Q: What is the target, and where does the binder sit?

A: It is acetoacetyl-CoA synthetase from Actinomycetes, possibly just one domain of it. The binder, an antibody Fv, sits on a largely helical surface with adjoining loops. All structures and binding effects here are computed, not measured.

Q: The target sequence is MEELKEIAEALVVGIEQDGGHYWMPLFVTTTDGTDVDDVLREKIRNAIRHGASPRHVPDEIIQAPGIPHTRTGKKLEVPVKRLLRGDAPDTVVDPGSVDRPELIDWYARIGAAHRTRRGIALGSAPSRSATRHDERALQ

The starting design is VH: EVQLLESGGGLVQPGGSLRLSCAASGFTFSFSLTSWVRQAPGKGLEWVSAINGNGSNTYYADSVKGRFTISRDNSKNTLYLQMNSLRAEDTAVYYCAKLSYKSSYWGQGTLVTVSS VL: DIQMTQSPSSLSASVGDRVTITCRASQSVLLLLNWYQQKPGKAPKLLIYAAFALASGVPSRFSGSGSGTDFTLTISSLQPEDFATYYCQQDLNYDSITFGQGTKVEIK

Backbone model:
Amino acid sequence: MEELKEIAEALVVGIEQDGGHYWMPLFVTTTDGTDVDDVLREKIRNAIRHGASPRHVPDEIIQAPGIPHTRTGKKLEVPVKRLLRGDAPDTVVDPGSVDRPELIDWYARIGAAHRTRRGIALGSAPSRSATRHDERALQ
Amino acid sequence: EVQLLESGGGLVQPGGSLRLSCAASGFTFSFSLTSWVRQAPGKGLEWVSAINGNGSNTYYADSVKGRFTISRDNSKNTLYLQMNSLRAEDTAVYYCAKLSYKSSYWGQGTLVTVSS
Amino acid sequence: DIQMTQSPSSLSASVGDRVTITCRASQSVLLLLNWYQQKPGKAPKLLIYAAFALASGVPSRFSGSGSGTDFTLTISSLQPEDFATYYCQQDLNYDSITFGQGTKVEIK
């Protein structure tokens, strides 16, 4: 994944979803501000497919403004997983322990967007306030 | 309670300079990305610039790149916008904003008028 | 930059009407689309985030829909306090935040 010259950092996370489904986004940053387009996405998919296996190809490849780290430089994989699942940001990580604490908000927004998209596709009611979804949550 | 208070607006001639300030309180300023958003009279909202919590990343709309500089002083909880080479089309109310995950906080705005 | 185009630019409606405002992005913004309400002389107020989710304190008559490039804000039964200008806004990345041009909702 990080062996491509266009990619500065990468973080893959696996998120268990309702109904036993699994969502595996790959977040990437680029080395020169290059946009992640469909050509680069397919290049990344091919590198994973041939370097590991087709089963490791991520469900989505998302260009991120950054990958959060501890102050000692470790990637914050578990906090990112929790944010993407919808855990409240203030329960996930102490912002003082993160190199770029504003990224916490960005990953929370990505998680909210994914959950909303998933809820529409499955017809399930998320805990967030949409009138249609609130009515279904009464079950 | 989150509060944002802009100051430094006024009348300035084309080609002139002006520095806006935004005093922040009610949140940990150094953890937050903060933005400037402007609105020309009778027109819509236009995002201008943003800066991350520690100041290491700055972002600019193409319309202001090279002329405006965003900065912050975390010891004073203050956001700044240095505006140089001002043009008539920069005339607007300038808002300081914290645009978060599921909330937004805005100041009252400060008017900048660029006119000869 | 990702351009956001709202339709209509303005509309006139009566209290109790169903109002629909559309927003189109020049490229996919996933679901990272927000809706703001602004009244004259006031700062904007967040109504909807992540295309669908109501911000705190926002009445349930507001709803959002759409994904990718095409989005809709709906007010199911217009109230007197809903006469305002509405903006869509995308924030997919911090280096390219853009607003739609606005839709003014006026009393008929």

How are variants compared?

A: Each is built on the reference, the best design so far, and judged against it. Numbering is sequential along each chain. Binder residues are marked VH or VL; all others are the target's.

Q: How would binding shift if the binder took on VH Y101K?

A: It is predicted to weaken. VH Tyr101, in CDR-H3, rests against Pro89, Ala108, Arg109 and Ala112, while its backbone hydrogen-bonds to Asp105. With lysine, no reliable pose emerges. A flexible, charged chain probably cannot replace that broad ring.

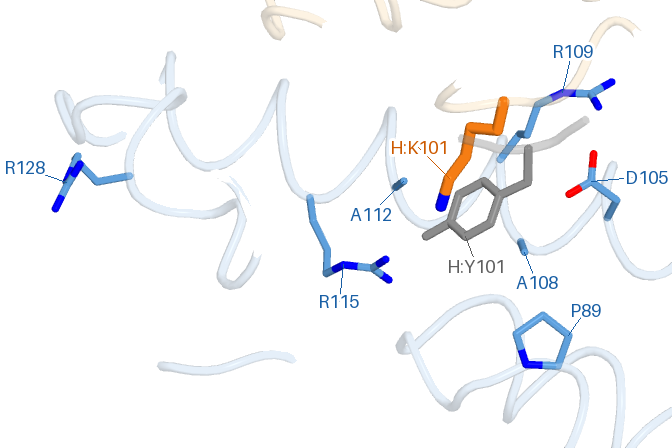
VH Y101K near target Pro89, Asp105, Ala108 and Arg109, with the old side chain gray, the new one orange and target residues blue. Throughout, dashed lines are the polar contacts of just the one model drawn; the discussion ignores those that don't recur across predictions.

Q: Does VH F29S/L99F improve binding?

A: Yes, in the prediction, and this becomes the reference. VH position 29, in CDR-H1, has no stable target contact either way, and VH 99, in CDR-H3, goes from grazing Asp105 and Arg109 to grazing only Asp105. Elsewhere, VH Ser30 gains contact with Pro95, VH Asn54 with Pro101, and VH Asn57 hydrogen-bonds to Glu102. The benefit may come indirectly from loop shape, and neither substitution can be credited alone.

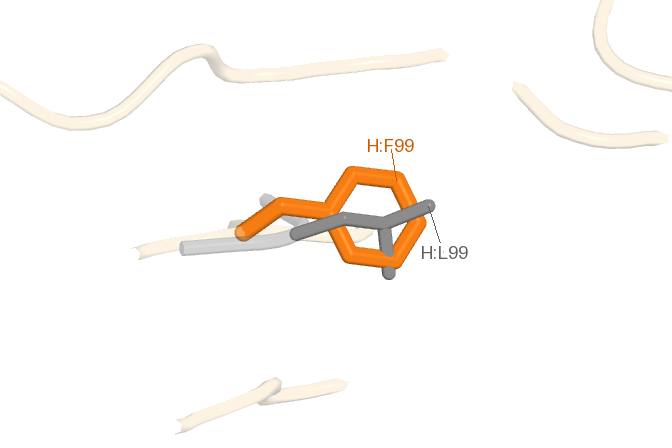
VH L99F, with no target residue near enough to be drawn.

Q: Suppose VH F31Q and VL A50G go in together. What happens?

A: Predicted binding falls sharply, and the pose becomes uncertain. In the reference, VH Phe31 of CDR-H1 nestles among Pro89, Asp90, Val93, Pro95, Pro101 and Ile104, and VL Ala50 of CDR-L2 meets Ala113. Polar glutamine likely suits that mostly nonpolar patch poorly, while glycine removes a methyl group and may loosen its loop. Either could contribute.

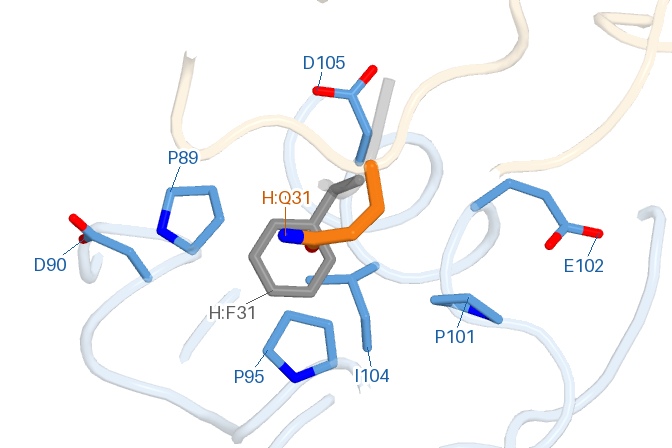
VH F31Q with target residues including Pro89, Pro95, Pro101 and Ile104.

Q: Is VH Y101K with VL L32V expected to increase affinity?

A: No, a decrease is expected. VH Lys101 keeps only Arg109 of the tyrosine's partners. VL Leu32, in CDR-L1, lies against Trp106, Arg109 and Ile110, whereas the shorter valine just brushes Ile110. The binder shifts, and VL Tyr94 loses its hydrogen bond to the Glu102 backbone. Both substitutions appear to thin the packing along the helix.

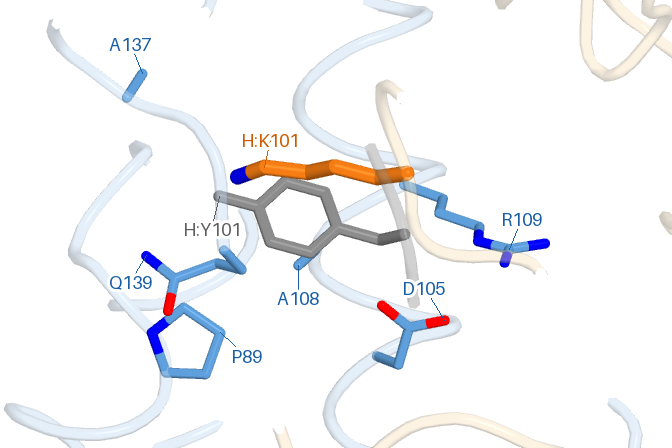
VH Y101K with target residues including Pro89, Asp105, Ala108 and Arg109.

Q: How would binding shift with VL A53N?

A: It would probably strengthen, so this substitution is carried forward. VL Ala53, in CDR-L2, hardly reaches Thr116. Asparagine hydrogen-bonds to it and touches Ala112, while VL Ala50 gains contact with Arg109. A short amide seems a good match for the threonine at this edge of the site.

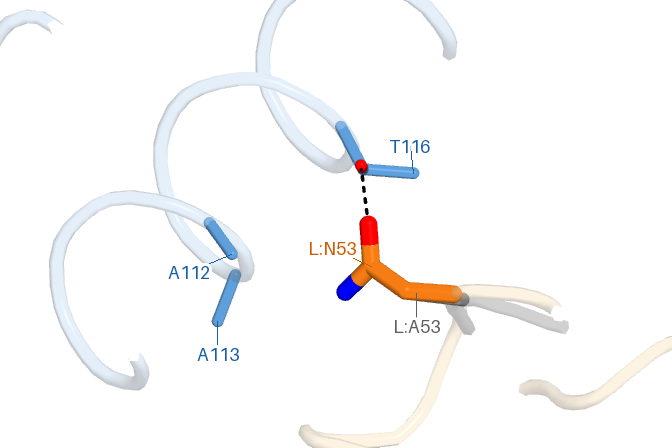
VL A53N beside target Ala112, Ala113 and Thr116.

Q: Does VH Y59D with VL N93H improve binding?

A: No, modelled binding gets worse. VH Tyr59, in CDR-H2, hydrogen-bonds to Arg100 and Glu102; aspartate holds neither, perhaps because it is too short and shares the charge of Glu102. In CDR-L3, VL His93 leans on Gln63, where asparagine only skimmed Pro65. Contacts gained here and elsewhere evidently do not offset the losses, which include the bond from VL Tyr94 to the Glu102 backbone.

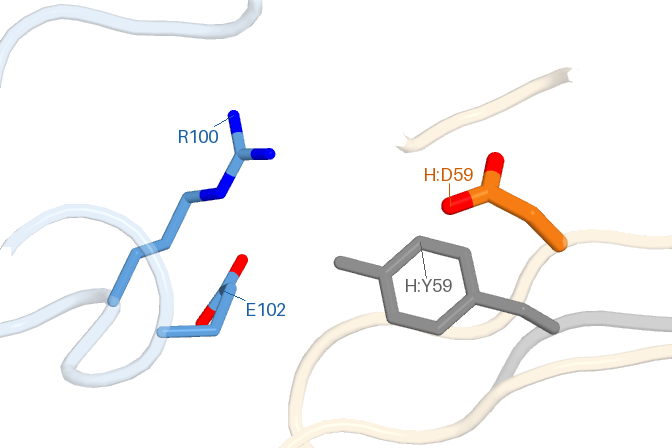
VH Y59D with target Arg100 and Glu102.

Q: Say the binder takes VH Y101V and VL N53F. What happens?

A: Predicted binding drops steeply. VH Val101 touches only Arg109, giving up Pro89, Asp105 and Ala108. VL Phe53 contacts Thr116, Pro126 and Ala130, but its side chain cannot supply the asparagine's hydrogen bond. The pose moves, and VL Leu32 loses Trp106 and Ile110. Nonpolar character alone does not seem to preserve the fit.

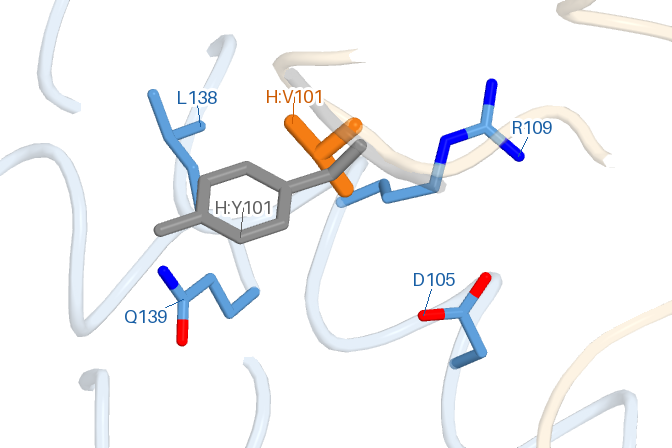
VH Y101V with target Asp105, Arg109, Leu138 and Gln139, the old binder laid onto the new pose.

Q: Is VH S100P expected to raise affinity?

A: No, it is expected to lower it. VH Ser100, in CDR-H3, only grazes Asp105, and proline only grazes Arg109. However, neighboring VH Tyr101 loses its packing against Pro89 and Asp105, though it picks up Ala112. Proline restricts the backbone, which plausibly displaces the tyrosine.

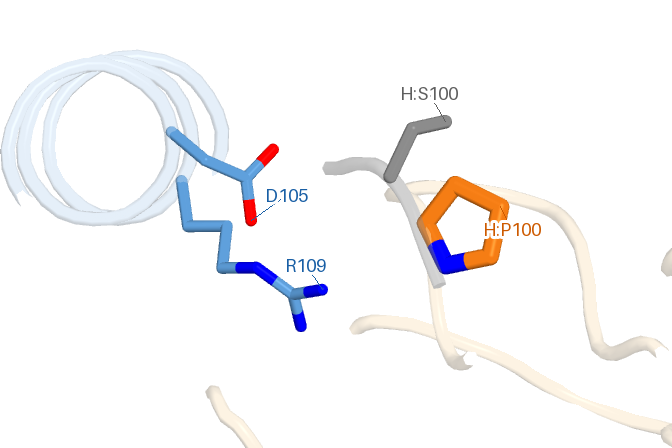
VH S100P near target Asp105 and Arg109.

Q: How would binding respond to VH Y101H?

A: It would likely weaken a great deal. Histidine retains just Arg109, the backbone bond to Asp105 disappears, and the binder shifts, with VL Leu32 leaving Trp106. Histidine is aromatic too, but smaller and more polar. Its resemblance to lysine and valine here suggests that the site needs the tyrosine's size and shape.

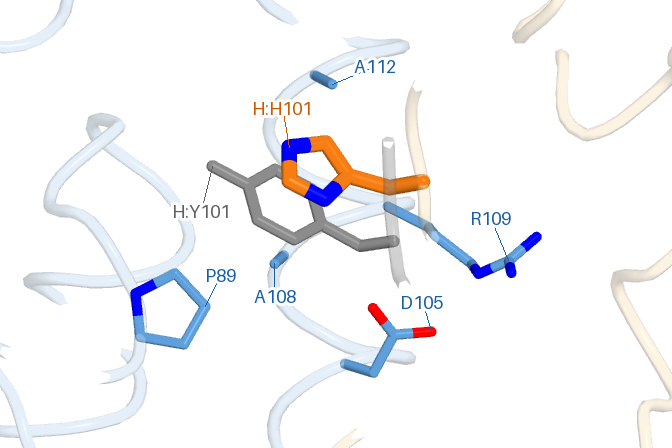
VH Y101H among target Pro89, Asp105, Ala108, Arg109 and Ala112.

Q: Does VL N53M/Y94D improve binding?

A: No, it is predicted to be far worse, with no dependable pose. VL Tyr94, in CDR-L3, packs against Glu102 and Trp106 and hydrogen-bonds to Arg109 and the Glu102 backbone. Aspartate removes the ring and would bring a negative charge near Glu102. Methionine also lacks the amide with which VL Asn53 holds Thr116, so the two effects cannot be separated.

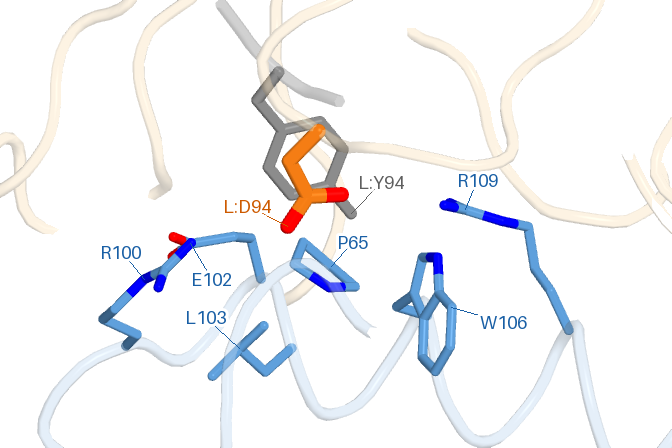
VL Y94D with target residues including Glu102, Trp106 and Arg109.

Q: What happens if VH N54F/Y59E is introduced?

A: Computed binding decreases. In CDR-H2, VH Phe54 extends the asparagine's contact with Pro101 to Pro95 and Gly96. VH Glu59, however, loses the tyrosine's hydrogen bonds to Arg100 and Glu102, as aspartate did. That shared loss makes VH 59 the likelier cause, although neither acid appears on its own.

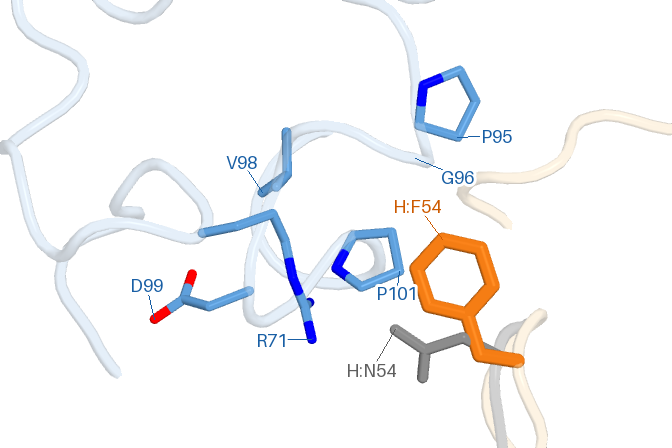
VH N54F with target residues including Pro95, Gly96 and Pro101.

Q: Is VH N54W expected to increase affinity?

A: No, little change is expected, and the reference stays. Tryptophan keeps Pro101, adds Arg71, Pro95 and Gly96, and hydrogen-bonds to the Val98 backbone. Meanwhile, VL Ala50 loses Arg109 and VL Asn53 loses Ala112. There seems to be room for bulk here, but the local gains may be cancelled across the interface.

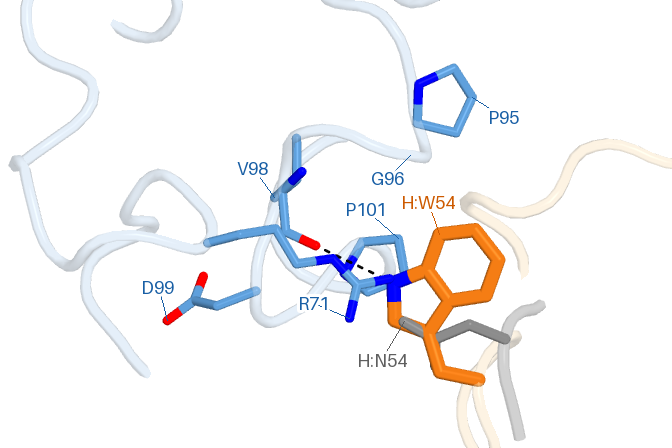
VH N54W with target residues including Arg71, Pro95, Val98 and Pro101.

Q: How would binding shift with VL L32E?

A: It would probably weaken severely, and no trustworthy pose is found. VL Leu32 fits against Trp106, Arg109 and Ile110. Although glutamate might pair with arginine, burying its charge beside tryptophan and isoleucine is likely costly, and VL Asp91 already forms a salt bridge with Arg109.

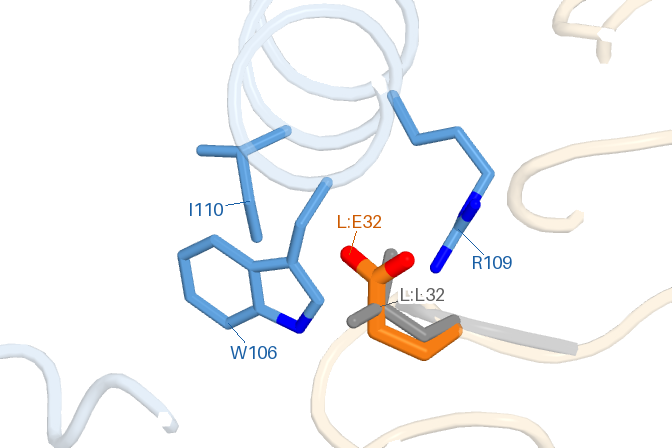
VL L32E with target Trp106, Arg109 and Ile110, the variant laid onto the earlier design's pose.

Q: Does VH N54D/K102F improve binding?

A: No, the prediction is weaker binding. VH Asp54 gives up Pro101 and only brushes Arg71. VH Lys102, in CDR-H3, has no lasting contact, whereas phenylalanine meets Asp134, Glu135 and Leu138 near the end of the target sequence. The pose shifts, and VH Tyr101 loses its packing on Pro89 and Asp105. The new contacts seem a poor trade for the central ones.

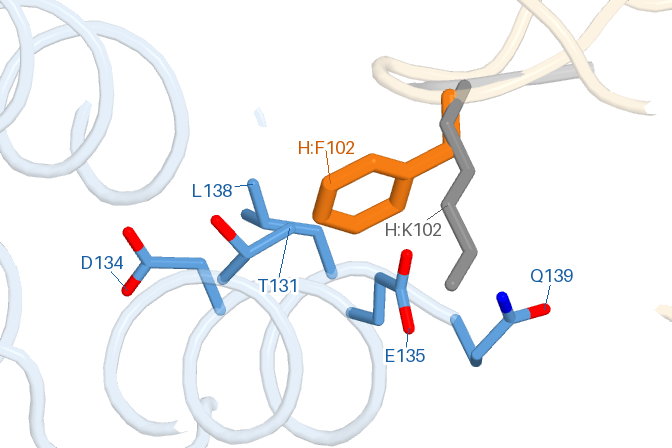
VH K102F with target residues including Asp134, Glu135 and Leu138, the old binder laid onto the new pose.

Q: Suppose VH G53S and VL L92V are combined. What happens?

A: Predicted binding increases, making this the reference. VH Ser53, in CDR-H2, lightly touches Pro101, where glycine made no stable contact. VL Val92, in CDR-L3, keeps the leucine's backbone hydrogen bond to Trp106, and VH Phe31 gains Asp105. These small differences do not clearly explain the gain or show which substitution provides it.

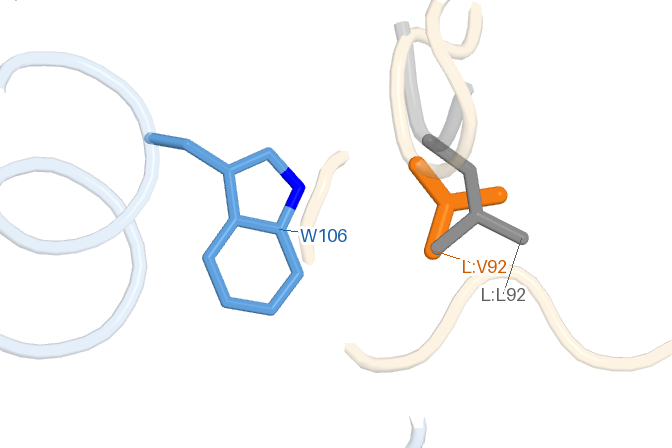
VL L92V beside target Trp106.

Q: Which design is best overall?

A: That last variant, carrying VH F29S/G53S/L99F and VL A53N/L92V. It is predicted to bind far better than the start, with a confidently modelled interface.

Its sequence is VH: EVQLLESGGGLVQPGGSLRLSCAASGFTSSFSLTSWVRQAPGKGLEWVSAINSNGSNTYYADSVKGRFTISRDNSKNTLYLQMNSLRAEDTAVYYCAKFSYKSSYWGQGTLVTVSS VL: DIQMTQSPSSLSASVGDRVTITCRASQSVLLLLNWYQQKPGKAPKLLIYAAFNLASGVPSRFSGSGSGTDFTLTISSLQPEDFATYYCQQDVNYDSITFGQGTKVEIK

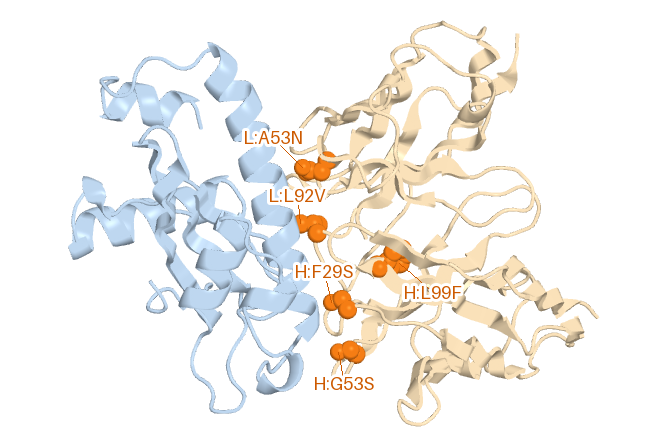
The whole final complex, with the target pale blue, the binder pale orange and side chains that differ from the start as orange spheres.

Q: What does this target want from a binder?

A: The predictions favor close packing along the helix from Glu102 to Arg117. The clearest preferences are tyrosine at VH 101, spanning Pro89 to Arg109, and a nonpolar leucine at VL 32, against Trp106 and Ile110. Paired substitutions also point, less firmly, to phenylalanine at VH 31 for the proline-rich patch and tyrosines at VH 59 and VL 94 for packing or hydrogen bonding around Glu102. A short amide at VL 53 suits Thr116, and the best design keeps the VL Asp91 salt bridge to Arg109.

The predictions disfavor smaller or charged replacements for those rings, acid at VL 32 and proline at VH 100. Extra bulk at VH 54 brings no expected gain, and peripheral contacts appear not to repay any disturbance of the central packing.